A nanobody against a bacterial HicB family antitoxin

The target was a HicB family antitoxin from a bacterial type II toxin-antitoxin system, possibly a single domain of the protein. Its site combined β-strands, neighbouring loops and a helical surface, mixing hydrophobic side chains with glutamates.

Target sequence: MFSTYTAKYIKIKSGYMGQLVEWPEIITEGRNLEECREELKDVSQEMILAYRQQGKEIPAGGSLLGK

Starting nanobody: QVQLQESGGGLVQAGGSLRLSCAASERTFSLAAMGWFRQGPGKEREFAAAITWRVGLTYYADSVKGRFTISRDNDKNTVYLQMNSLKPDDTAVYYCAAIGRRPGFVMTLERYYDYWGQGTQVTVSS

Predicted starting complex, target first:
């Protein structure tokens, strides 16, 4: 993991909803926190690869921490 | 299948307000999110705003943040876009869109939206 993102989780009836603080358009829903964390990782990794292929700037995780 | 129907578009003077509505056809269908995209004259369709269905987390494009407010009414399977301080650059066809059930998505990317409305025209005159 070359960049660190902060995740927040919200309890819902069917489990949890997860969101990245630094990349808030990325959302997951999972039955438990582990499932949410794995899906946030998977989506963010796909987005990082796609942005690099397109030459787009990737949102900084905690920018001082993400160096 | 979810069918989406927009309403509330029209002609308005700069500085004015409009409220768009989008009703989903299925009350029992569990959507992950709903949102609005817009396509101005000669431009590509772009993200405007979205809201997650179960929690109500919102996200806005920078160009509309502070002026547009998205909200939802889960009982009516309807999402609203309140558009204030309208500018000529807001002139566009506004499309309602919805994300079906899935474990992960990106609210700003069209590829995650499974259902689309036909669009409603908003024209902002000088």
């Amino acid at each position: 993991m070359f960049s660190t993102y902060t995740a927040k989780y919200i309890k819902i009836k069917s489990g949890y909803m997860g969101q990245l603080v630094e990349w808030p358009e990325i959302i997951t829903e999972g039955r438990n926190l582990e499932e949410c964390r794995e899906e946030l990782k998977d989506v963010s990794q796909e987005m990082i690869l796609a942005y690099r292929q397109q030459g787009k700037e990737i949102p900084a995780g905690g920018s001082l921490l993400g160096k | 299948q979810v069918q989406l129907q927009e309403s509330g578009g029209g002609l308005v003077q700069a500085g004015g307000s409009l409220r768009l509505s989008c009703a989903a056809s299925e009350r029992t269908f569990s959507l992950a999110a709903m949102g609005w995209f817009r396509q101005g004259p000669g431009k590509e369709r772009e993200f405007a705003a979205a809201i997650t269905w179960r929690v109500g987390l919102t996200y806005y494009a920078d160009s509309v943040k502070g002026r547009f407010t998205i909200s939802r009414d889960n009982d009516k399977n309807t999402v609203y876009l309140q558009m204030n301080s309208l500018k000529p650059d807001d002139t566009a066809v506004y499309y309602c869109a919805a994300i079906g059930r899935r474990p992960g998505f990106v609210m700003t990317l069209e590829r995650y939206y499974d259902y689309w409305g036909q669009g409603t025209q908003v024209t902002v005159s000088s």

Numbering runs sequentially along each chain, without an antibody scheme. The binder's CDR2 lay across the target's strands, while its CDR3 made backbone hydrogen bonds to target Glu25, Ile27 and Glu29 and reached the helical surface. Every swap was made in the binder and compared with the reference, the best design so far. All structures and outcomes came from comparing computed interfaces, and none was measured.

The first round combined Val55Tyr and Tyr59Asn in CDR2. Val55 had rested on target Ile10 and Met17, while Tyr59 had lain against Pro24 and Glu25, hydrogen bonding to the latter. The pair hurt predicted binding badly. No reliable pose emerged, so the contacts offered no explanation.

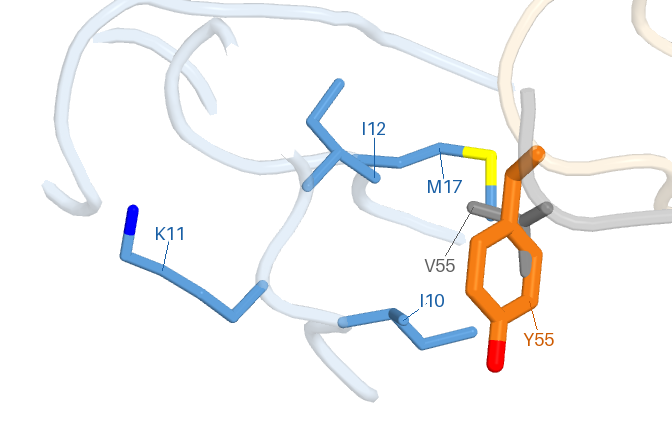
Val55Tyr beside target Ile10, Lys11, Ile12 and Met17, with the old side chain gray, the new one orange and target residues blue. The close-ups each come from a single predicted structure, whose polar contacts are dashed; the text goes by what most predictions agree on, which may be fewer bonds.

Round two tried Val55Glu alone, at the same contact with target Ile10 and Met17. Predicted affinity went down sharply. The glutamate lay on target Ile12 and Met17, close to Glu29, and binder Thr52 lost touch with Met17. A carboxylate on a hydrophobic patch, near a like charge, probably cost more than a new hydrogen bond from binder Tyr112 to target Glu46 repaid.

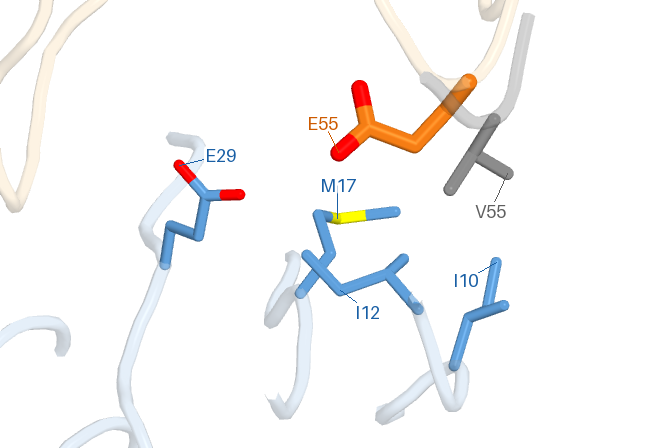
Val55Glu with target Ile10, Ile12, Met17 and Glu29.

In round three, Tyr59Ser replaced the ring that had covered target Pro24 and Glu25. The variant was expected to lose affinity. Serine made no lasting contact, and binder Thr52 again left target Met17. Although serine kept a hydroxyl, it apparently lacked the reach and surface of tyrosine.

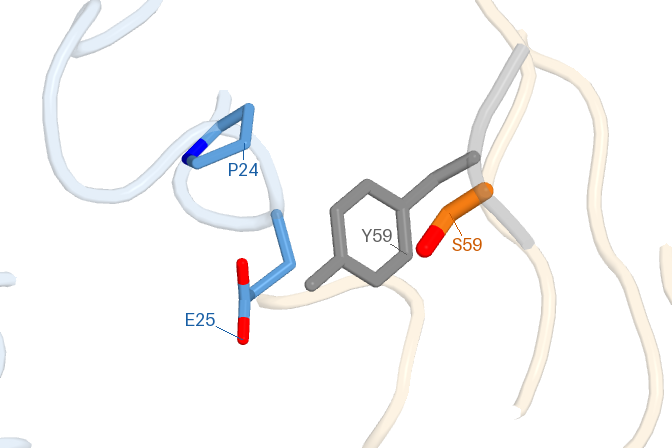
Tyr59Ser with target Pro24 and Glu25.

Round four paired Arg54Tyr in CDR2 with Phe105Leu in CDR3. Arg54 had formed a salt bridge with target Glu29, and Phe105 had met Ile27 through both packing and a backbone hydrogen bond. The model returned a large loss in affinity. The binder could not be placed with confidence, and the cost could not be divided between the lost charge and the lost ring.

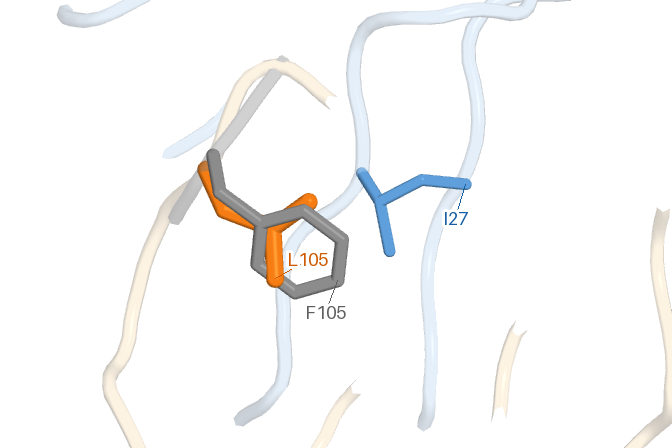
Phe105Leu with target Ile27.

Round five joined Val55Ile to Tyr59Ser, altering the contacts with target Ile10 and Met17 and with Pro24 and Glu25. Predicted affinity was far lower than that of the reference, and the pose was uncertain. Since Tyr59Ser alone had cost less, even one extra carbon at position 55 seemed unwelcome.

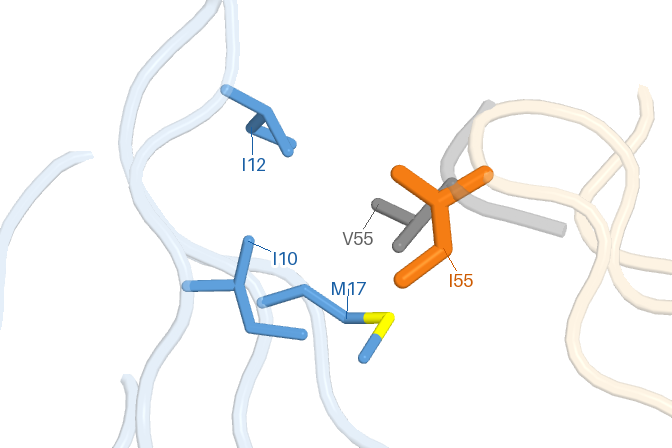
Val55Ile with target Ile10, Ile12 and Met17.

Round six changed the same two sets of contacts through Val55Ser and Tyr59Asn. The computed change in binding was a decrease. Ser55 kept only target Met17, and Asn59 merely grazed Pro24 and Glu25. Binder Arg54 settled on target Ile12, but Arg111 lost its salt bridge to target Glu46. The setback was milder than in round one, which also carried Asn59, suggesting that position 55 tolerated shrinking better than growth.

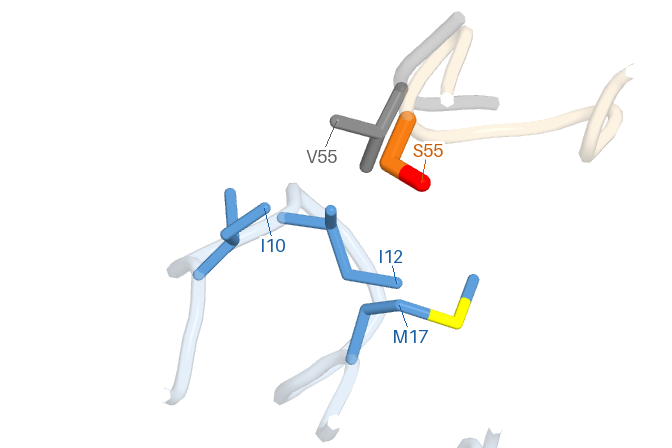
Val55Ser with target Ile10, Ile12 and Met17.

Round seven introduced Arg54Lys and Met107Lys. Arg54 had paired with target Glu29, while Met107, in CDR3, had packed against Glu25 and Ile27 and bonded to the Glu25 backbone. These swaps severely hurt modelled binding and left no dependable pose. Lysine preserved the charge at 54 but added one at a partly hydrophobic contact at 107, and either change could have been responsible.

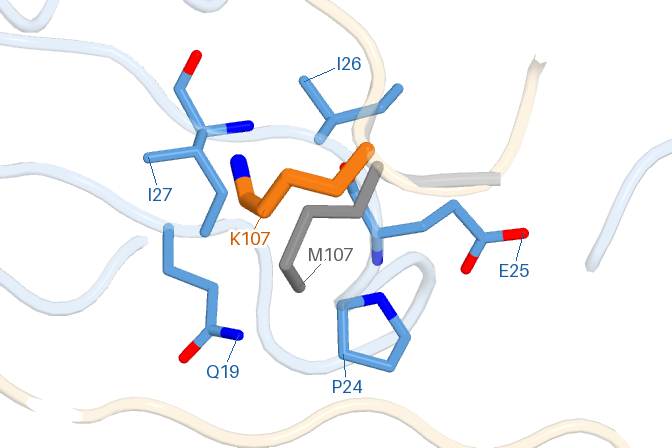
Met107Lys, laid onto the earlier design's pose, with target Gln19, Pro24, Glu25, Ile26 and Ile27.

Round eight tested Met107Leu alone, at that same contact with target Glu25 and Ile27. Predicted affinity went up, and the variant became the reference. Leucine retained the packing and the backbone bond, so no new partner explained the gain. Being similar in size to methionine but less flexible, it may have filled the space with less loss of freedom.

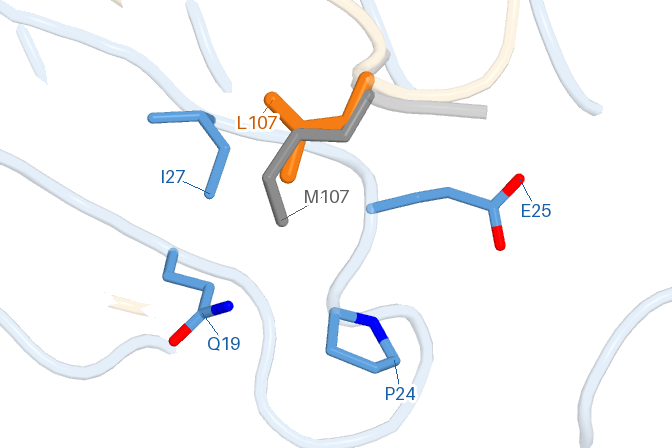
Met107Leu with target Gln19, Pro24, Glu25 and Ile27.

Round nine combined Arg54Ser, at the salt bridge to target Glu29, with Leu107Phe, over Glu25 and Ile27. The variant was predicted to lose much affinity. Ser54 touched target Ile12 and hydrogen bonded to Glu29, while Phe107 kept leucine's partners. Trading a charge pair for a neutral bond was a plausible cause, though a poorly fitting ring could not be excluded.

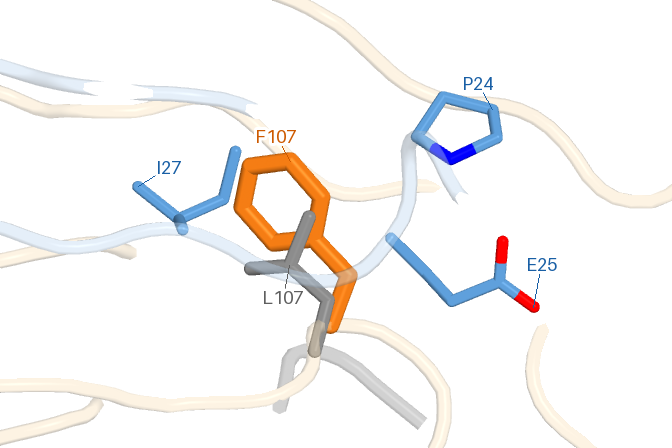
Leu107Phe with target Pro24, Glu25 and Ile27.

Round ten made Val55Ile, facing target Ile10 and Met17, and Leu107Val, facing Glu25 and Ile27. The calculation gave a large loss in affinity. Ile55 shifted from Ile10 to Ile12, and Val107 no longer reached Ile27. Binder Tyr59 gave up its bond to target Glu25 for contacts with Gln19, Pro24 and Ile27. Both swaps were conservative, yet together they seemed to unsettle a close fit.

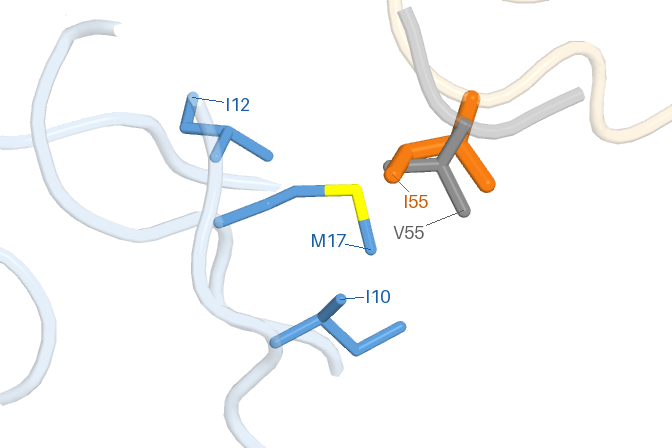
Val55Ile with target Ile10, Ile12 and Met17.

In round eleven, Leu107Arg replaced the side chain lying on target Glu25 and Ile27. Predicted affinity was far lower than for the reference, with no trustworthy pose. Despite the nearby glutamate, the position appeared to favor a compact hydrophobic group over a long, charged one.

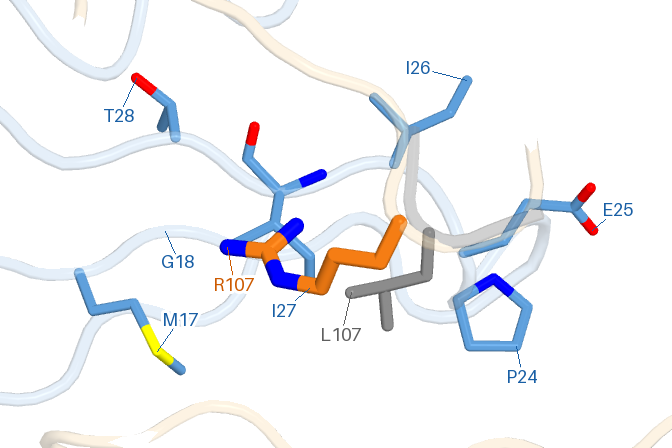
Leu107Arg, laid onto the earlier design's pose, with target Met17, Gly18 and Pro24 through Thr28.

Round twelve brought Gly104Asn and Phe105Ile into CDR3. Gly104 had only brushed target Ile27, Thr28, Glu39 and Val43, and Phe105 had packed on and bonded to Ile27. Computed binding decreased steeply. Asn104 pressed on Val43 and Ile105 kept the Ile27 contacts, leaving no obvious cause. Crowding at the former glycine and loss of the aromatic surface were both possible.

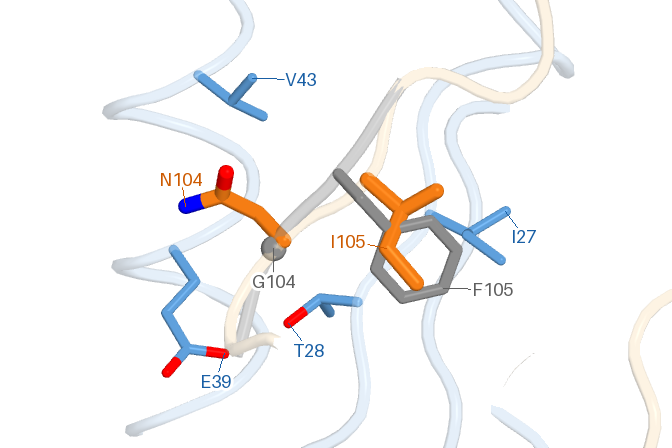
Phe105Ile and Gly104Asn with target Ile27, Thr28, Glu39 and Val43.

Round thirteen paired Thr108Ser with Leu109Glu, farther along CDR3. Thr108 had rested on target Glu25, and Leu109 on Met47. The pair helped predicted binding and was carried into the reference. Glu109 still packed on Met47, but added a hydrogen bond to target Tyr51 and a salt bridge to Lys56, while Ser108 only skimmed Glu25 and Tyr51. Binder Val106 gained target Ile26, and Pro103 lost a backbone bond to target Thr28. The glutamate's polar partners offered the likeliest explanation, although neither swap was tested alone.

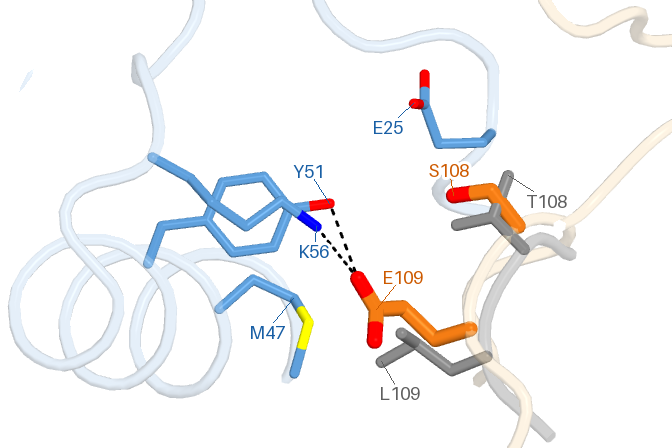
Leu109Glu and Thr108Ser with target Glu25, Met47, Tyr51 and Lys56.

Round fourteen tried Ala32Ile in CDR1 and Thr52Trp in CDR2. Ala32 had scarcely reached target Glu29, and Thr52 had sat against Ile27. Predicted affinity went down markedly, and no convincing pose was found. Both swaps added bulk, perhaps more than the interface could hold.

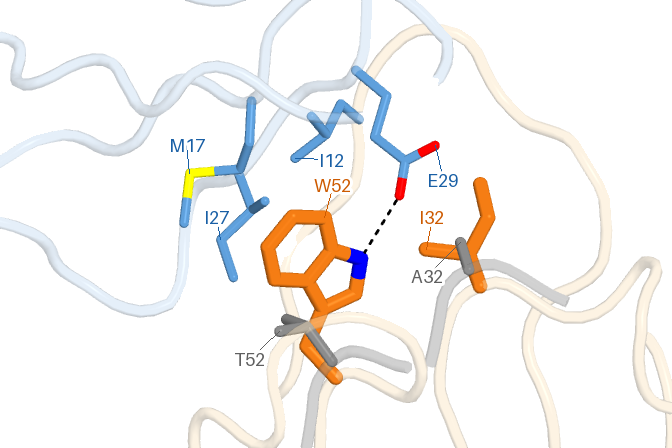
Thr52Trp and Ala32Ile with target Ile12, Met17, Ile27 and Glu29.

Round fifteen combined Thr52Asp, at the contact with target Ile27, and Ser108Leu, at the light contact with Glu25 and Tyr51. The variant was expected to lose a great deal of affinity. Asp52 lay on target Met17 instead, Leu108 packed on Glu25, and binder Arg54 gained target Ile12. Each new side chain faced a chemically unlike partner, and either mismatch may have been costly.

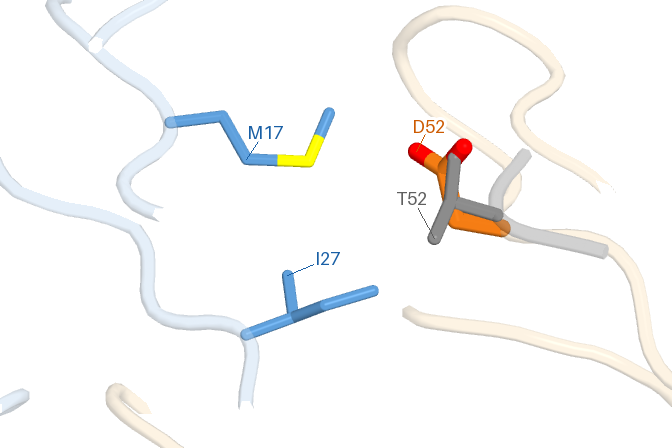
Thr52Asp with target Met17 and Ile27.

Round sixteen made Phe29Asp in CDR1 and Trp53Ile in CDR2, where neither old residue had touched the target consistently. The model returned a gain in affinity, and both swaps entered the reference. The new residues also lacked steady target contacts, so the interface did not explain the result. An indirect effect on loop shape was conceivable.

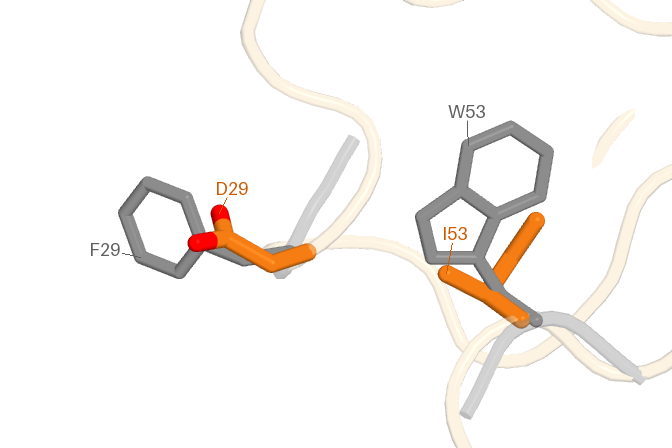
Phe29Asp and Trp53Ile, with no target residue near enough to be drawn.

Round seventeen combined Leu57Arg in CDR2 with Tyr112Leu in CDR3. In the reference, Leu57 had rested on target Met17 and Gln19, and Tyr112 on Met47. Predicted affinity was much lower. Arg57 packed on target Ile10 and Met17 and bonded to Gln19, but approached the positive Lys8. Leu112 lost steady contact, while binder Glu109 lost its bond to target Tyr51 and Arg111 left Met47. Repulsion and a loosened hold on the helical surface may both have contributed.

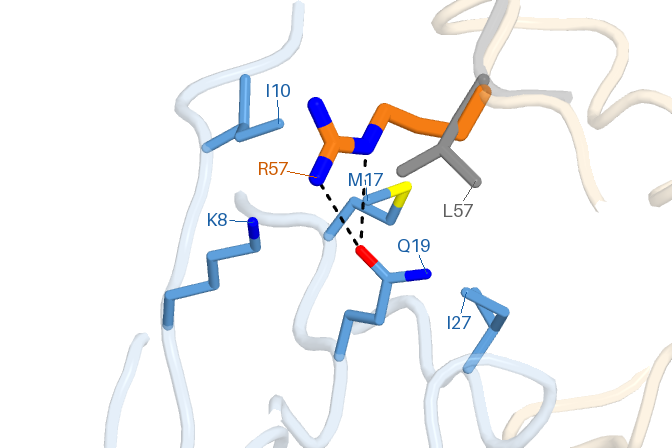
Leu57Arg with target Lys8, Ile10, Met17, Gln19 and Ile27.

The best design was the one from round sixteen, carrying Phe29Asp, Trp53Ile, Met107Leu, Thr108Ser and Leu109Glu. Its predicted binding was far better than that of the starting nanobody, and its interface was modelled with confidence.

Final nanobody: QVQLQESGGGLVQAGGSLRLSCAASERTDSLAAMGWFRQGPGKEREFAAAITIRVGLTYYADSVKGRFTISRDNDKNTVYLQMNSLKPDDTAVYYCAAIGRRPGFVLSEERYYDYWGQGTQVTVSS

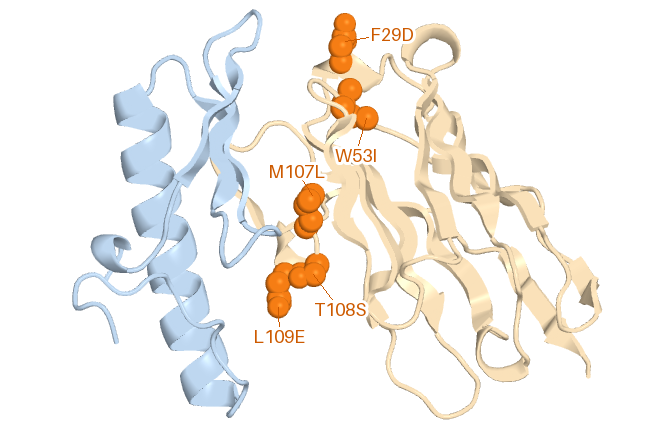
The final complex, with the target pale blue, the binder pale orange and side chains that differ from the start as orange spheres.

The predictions favored a binder whose CDR3 backbone paired with target Glu25, Ile27 and Glu29 through positions 107, 105 and 103. Leucine suited 107 best among the residues tried, and the best design kept Gly104 and Phe105. On the helical side, binder Val106, Glu109, Arg111 and Tyr112 covered target Met47, with Glu109, beside a small Ser108, also reaching target Tyr51 and Lys56. In CDR2, the predictions favored Val55 on target Ile10 and Met17 and Tyr59 on Pro24 and Glu25. Arg54 opposite target Glu29, a small Thr52 and a hydrophobic Leu57 also belonged to the preferred arrangement, though they were only changed in pairs. The changes to avoid were extra bulk or negative charge at 55, a long positive side chain at 107 and a short one at 59.